Mutating a minibinder against CutA1

The target is the bacterial divalent ion tolerance protein CutA1.

Target sequence: MDTQTKYVKLEIFIPETHFSQLRNVLRAVGAGQSGNYDSCLAYSHVIGSWRPLEGASPYEGTIGELYEASELKVEVRVDESHLGETMAAIRAVHPYETPVIFTIPLLDENLENR

Starting minibinder sequence: GELEEVVREFRRLEKQARPDDPRAQRYIRRFKERLASVEKDPDRDAALVVLKELLKFLVEALRQ

All structures and binding effects described here are computed, not measured.

Problem: What does E53I, in the binder's third helix, do?

Solution: The mutant is predicted to bind more tightly. Glutamate rests only against the target's A88, while isoleucine also reaches E85 and A89. A branched hydrocarbon probably suits this alanine-rich surface better than a charge does. The binder's R30 also shifts its hydrogen bonding from target S81 to the backbone of V29. E53I is kept.

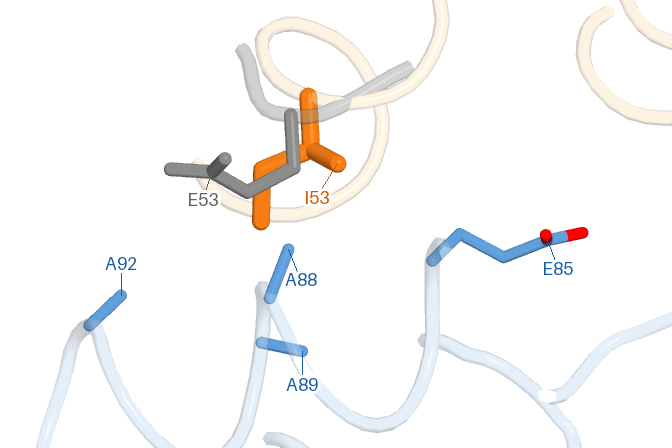
E53I, with the old side chain in gray, the new one in orange, and target E85, A88, A89 and A92 in blue. Here and below, any dashes link polar atoms that lie close in one sampled model; the description keeps to bonds found in a majority of the models.

Problem: How does R30K, in the second helix, fare?

Solution: It comes out behind the best design so far in the prediction. Lysine keeps the salt bridge to target E85, but loses contact with H82 and hydrogen-bonds to the backbone of S81 instead of V29. Charge alone apparently cannot replace arginine's broad, flat tip.

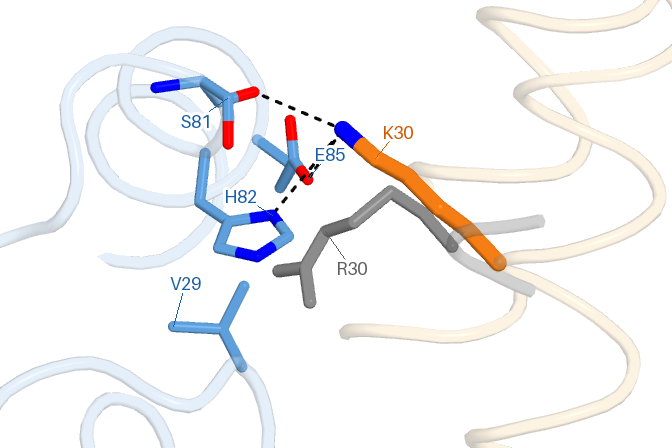
R30K beside target V29, S81, H82 and E85.

Problem: What follows from Y27N, also in the second helix?

Solution: Predicted binding tightens, and the mutation is carried forward. Tyrosine only grazes target E85 and asparagine has no lasting contact with the target, so the contacts do not explain the gain.

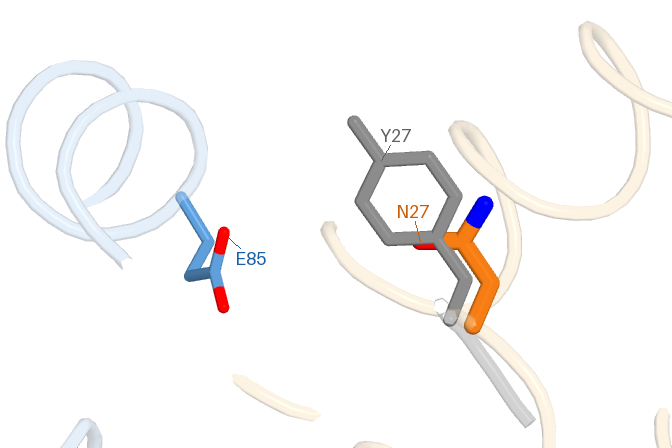
Y27N with target E85.

Problem: What happens when R30M is paired with F57W in the third helix?

Solution: This mutant is predicted to bind far more weakly, and it cannot be placed reliably on the target. It gives up the arginine that engages target V29, H82 and E85, and enlarges the ring lying against G84 and E85. The two effects cannot be separated here.

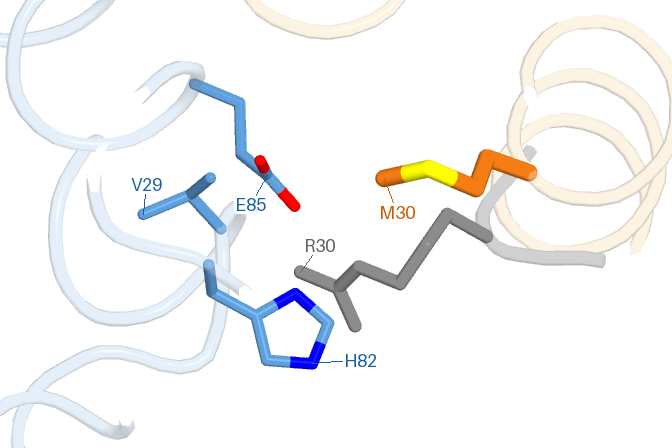
R30M with target V29, H82 and E85.

Problem: What is the effect of E39D in the second helix?

Solution: The prediction is about level, so E39 stays. Neither acid makes sustained contact with the target, which probably explains why length matters so little.

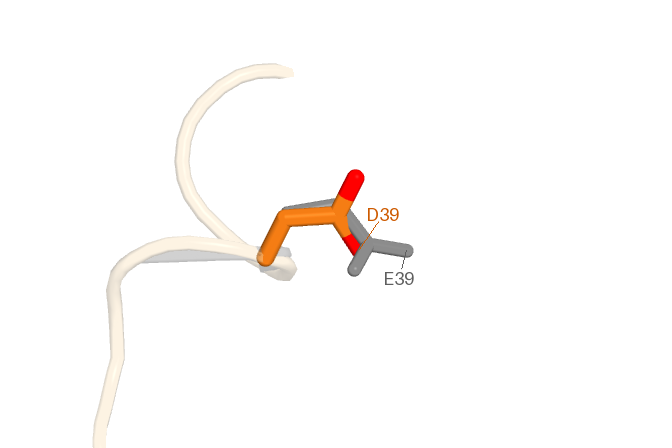
E39D, with no target residue near enough to draw.

Problem: How do S37V in the second helix and D41E in the following loop do together?

Solution: The pair comes out ahead in the prediction, and both are kept. The longer glutamate preserves the salt bridge to target R27 and adds contact with A28, while neither serine nor valine at 37 engages the target steadily. The extra reach is a plausible cause, but neither mutation is tested alone.

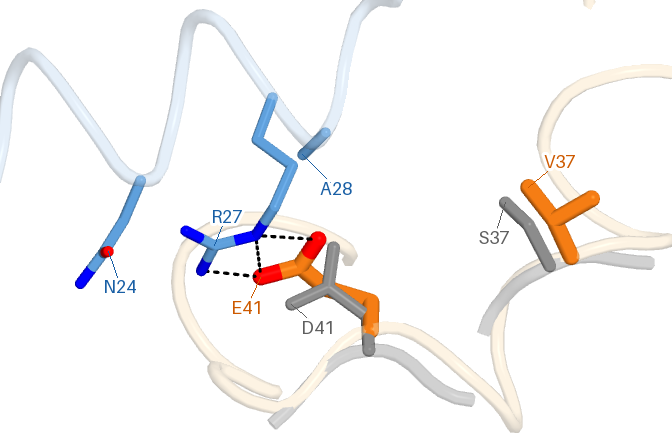
D41E and S37V with target N24, R27 and A28.

Problem: Where does R26H, in the second helix, leave the design?

Solution: Predicted binding is essentially unchanged, and R26 stays. Arginine hydrogen-bonds to the backbone of target S81 and forms a salt bridge with E85. Histidine keeps that backbone bond, leans on S81 and hydrogen-bonds to E85, so it seems to do an equivalent job.

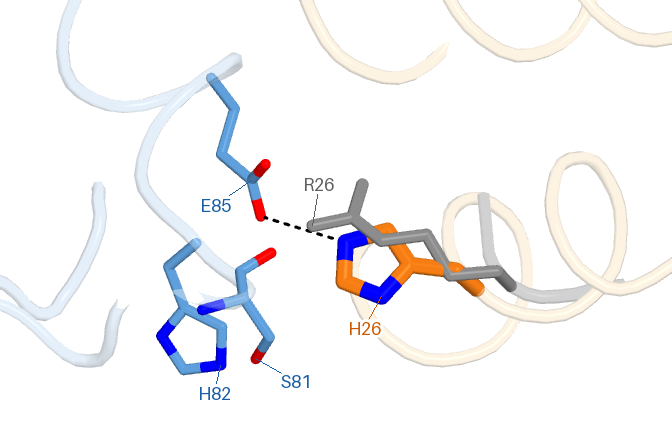
R26H near target S81, H82 and E85.

Problem: What about R30L?

Solution: The mutant falls far behind in the prediction. Leucine merely brushes target H82 and E85, and its nonpolar side chain can supply neither the salt bridge to E85 nor the hydrogen bond to the V29 backbone. That may be why it costs more than lysine.

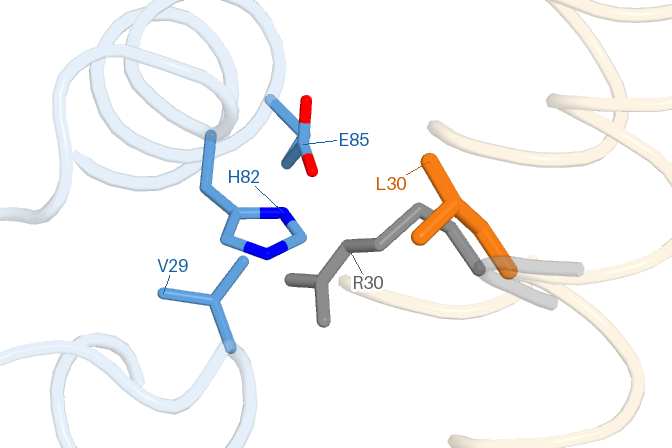
R30L with target V29, H82 and E85.

Problem: What does I53E do in the best design so far?

Solution: It is predicted to bind much more weakly, with no dependable binding geometry. Isoleucine covers target E85, A88 and A89, where a carboxylate would probably have to shed water close to another acid. The result agrees in direction with the original E53I mutation.

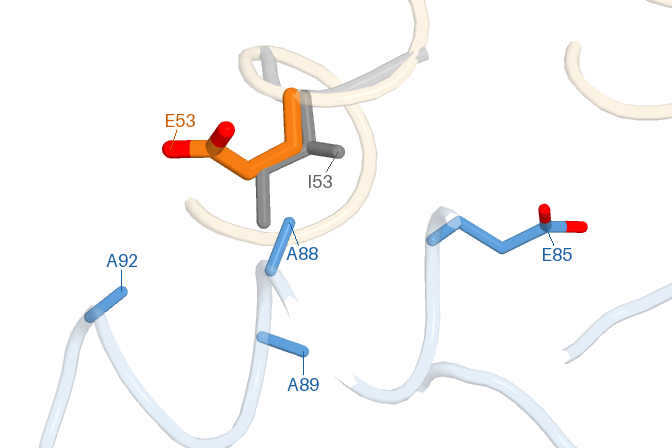
I53E laid onto the earlier design's pose, with target E85, A88, A89 and A92.

Problem: How does the binder respond to F57E?

Solution: Predicted binding weakens sharply. Phenylalanine lies against target G84 and E85. Glutamate loses the G84 contact and brings its negative charge close to E85, so lost packing and repulsion probably both contribute.

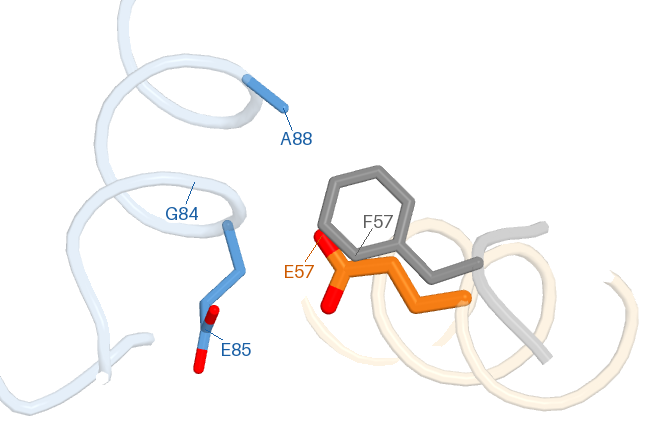
F57E beside target G84, E85 and A88.

Problem: What comes of L54R in the third helix?

Solution: It comes out far behind in the prediction. Like leucine, the arginine touches target E85, and it adds a salt bridge there, as does the binder's R34. But binder R26 loses its bonds to target S81 and E85, and binder R30 loses its bond to the V29 backbone. Another arginine seems to disrupt a network that already serves this acid well.

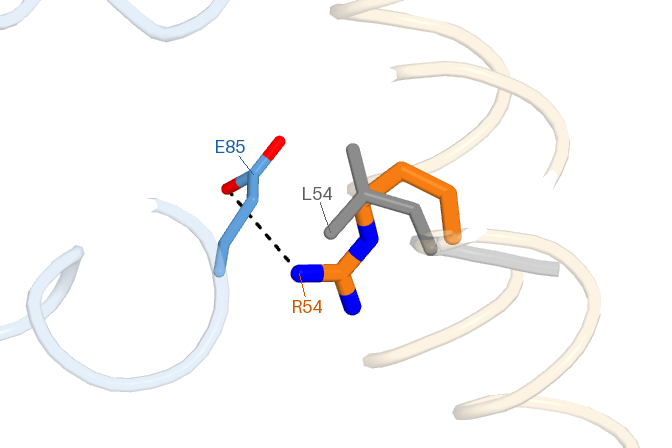
L54R with target E85.

Problem: How does R34L, in the second helix, compare?

Solution: The mutant is predicted to bind far more weakly. Arginine hydrogen-bonds to the backbone of target A28 and rests on V29, at the end of a helix. Leucine's side chain cannot donate that bond, a likely cause, though the mutant's placement is too uncertain to read contacts from.

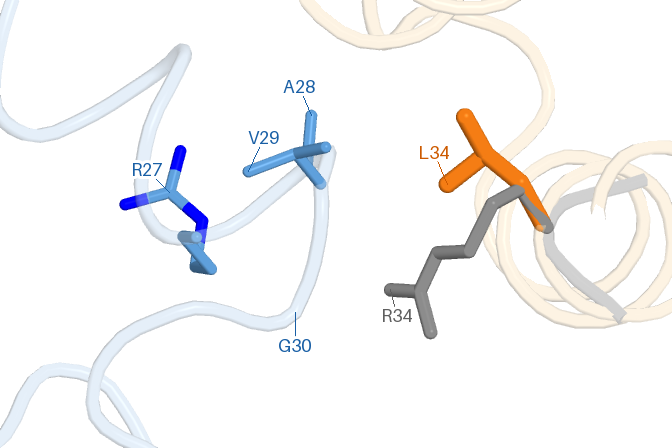
R34L laid onto the earlier design's pose, with target R27, A28, V29 and G30.

Problem: What does A47E, in the third helix, change?

Solution: The prediction puts it far behind. Alanine only skims target A28, whereas glutamate presses against it. Meanwhile binder E41 loses its contact with A28, and binder R34 moves its packing from V29 to A28. A large, charged residue may crowd its neighbors here.

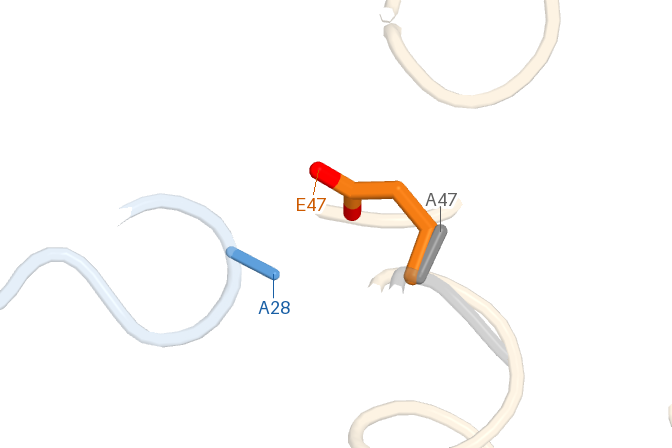
A47E next to target A28.

Problem: What do R30Q and R34E do in combination?

Solution: Predicted binding is much weaker, and no trustworthy arrangement of the complex emerges. The arginines that bond to the backbone of target A28 and V29 are both gone, and the surface facing E85 becomes more negative. Either mutation, or both, could be responsible.

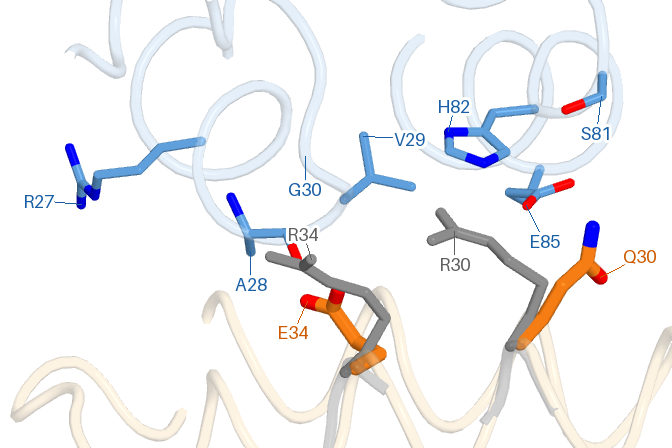
R34E and R30Q laid onto the earlier design's pose, with target R27, A28, V29, G30, S81, H82 and E85.

Problem: How does F57Y turn out?

Solution: It is predicted to bind more weakly. Tyrosine keeps the ring against target G84 and E85 and adds a hydrogen bond to the G84 backbone, while binder E41 loses contact with target A28. The new bond may not repay the cost of taking the hydroxyl out of water.

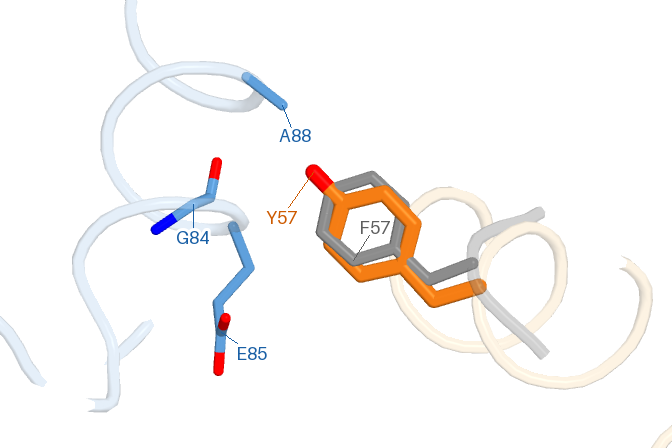
F57Y with target G84, E85 and A88.

Problem: What is the result of R34Q?

Solution: This mutant lands far behind in the prediction. Glutamine hydrogen-bonds to target N24 and R27 instead of the A28 backbone, and the binder shifts, gaining contacts around target Q21, N24 and V25 but losing others at S81, H82 and A28. Together with R34L, this suggests that arginine helps hold the binder in position.

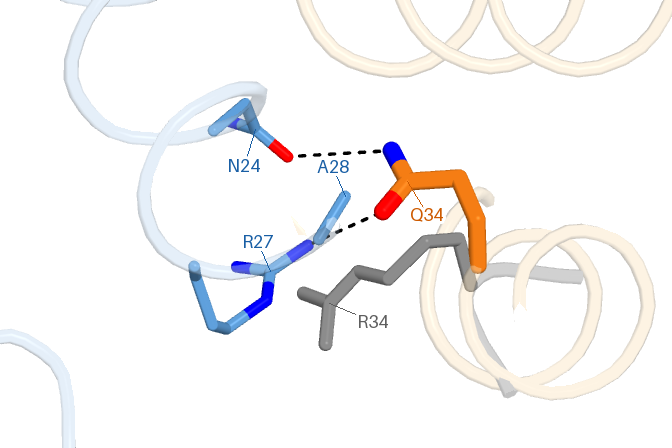
R34Q with the old binder laid onto the new pose, showing target N24, R27 and A28.

Problem: What happens with F57R?

Solution: It comes out behind in the prediction. Arginine still lies along target G84 and E85 and gains a salt bridge to E85. A rigid, nonpolar ring probably fits this patch better than a flexible, charged chain, even one of complementary charge.

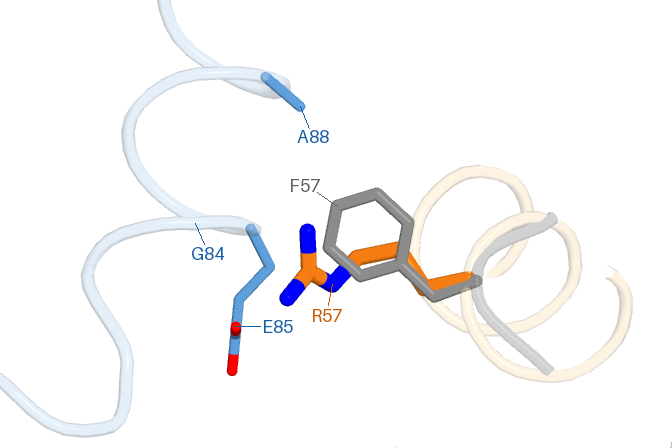
F57R near target G84, E85 and A88.

Problem: How does R30I fare?

Solution: The mutant is predicted to bind much more weakly. Isoleucine retains contact with target H82, but the hydrogen bond to V29 and the salt bridge to E85 disappear. As with leucine, hydrophobic bulk seems a poor substitute for those polar links.

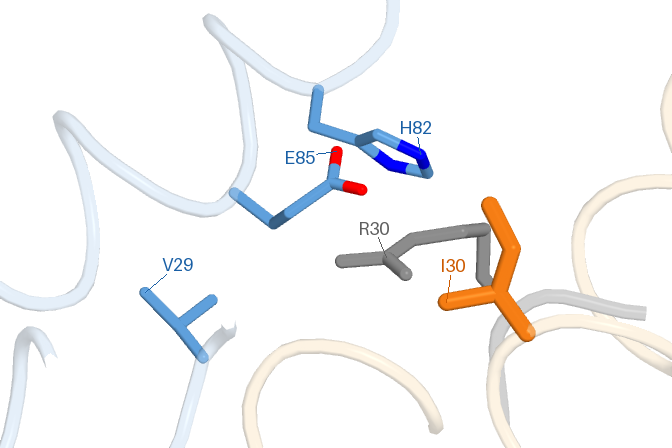
R30I with target V29, H82 and E85.

The best design overall carries Y27N, S37V, D41E and E53I, and it comes out far ahead of the start in the prediction, with a confidently modelled interface.

Final sequence: GELEEVVREFRRLEKQARPDDPRAQRNIRRFKERLAVVEKEPDRDAALVVLKILLKFLVEALRQ

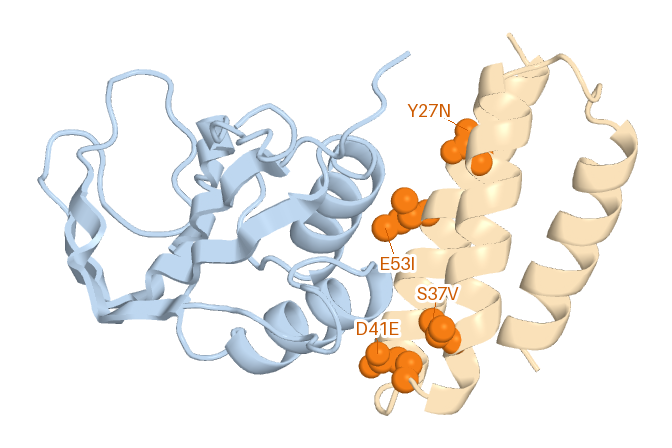
The final complex, with the target in pale blue, the binder in pale orange and the side chains changed from the start as orange spheres.

For this target, the predictions favor a binder with polar anchors on its second helix and a nonpolar face on its third. Arginine is preferred at binder position 30, where it links target V29, H82 and E85, and at 34, where it holds the A28 backbone. Position 26 accepts arginine or histidine, both of which bond to target S81 and E85. In the binder's loop, E41 pairs with target R27 and reaches A28, P42 rests on R27, and D43 hydrogen-bonds to N24.

On the third helix, the predictions favor isoleucine at 53, against target E85, A88 and A89, and phenylalanine at 57, over G84 and E85. The binder's L54 also lies on E85, and its A46 and V50, neither of them varied, cover the target helix from N24 to V29. The predictions argue against aliphatic residues at 30, leucine or glutamine at 34, and glutamate at 47, 53 or 57. They also caution against judging a mutation by the bond it adds: arginine at 54 or 57 and tyrosine at 57 each make a new one, yet all are predicted to bind more weakly.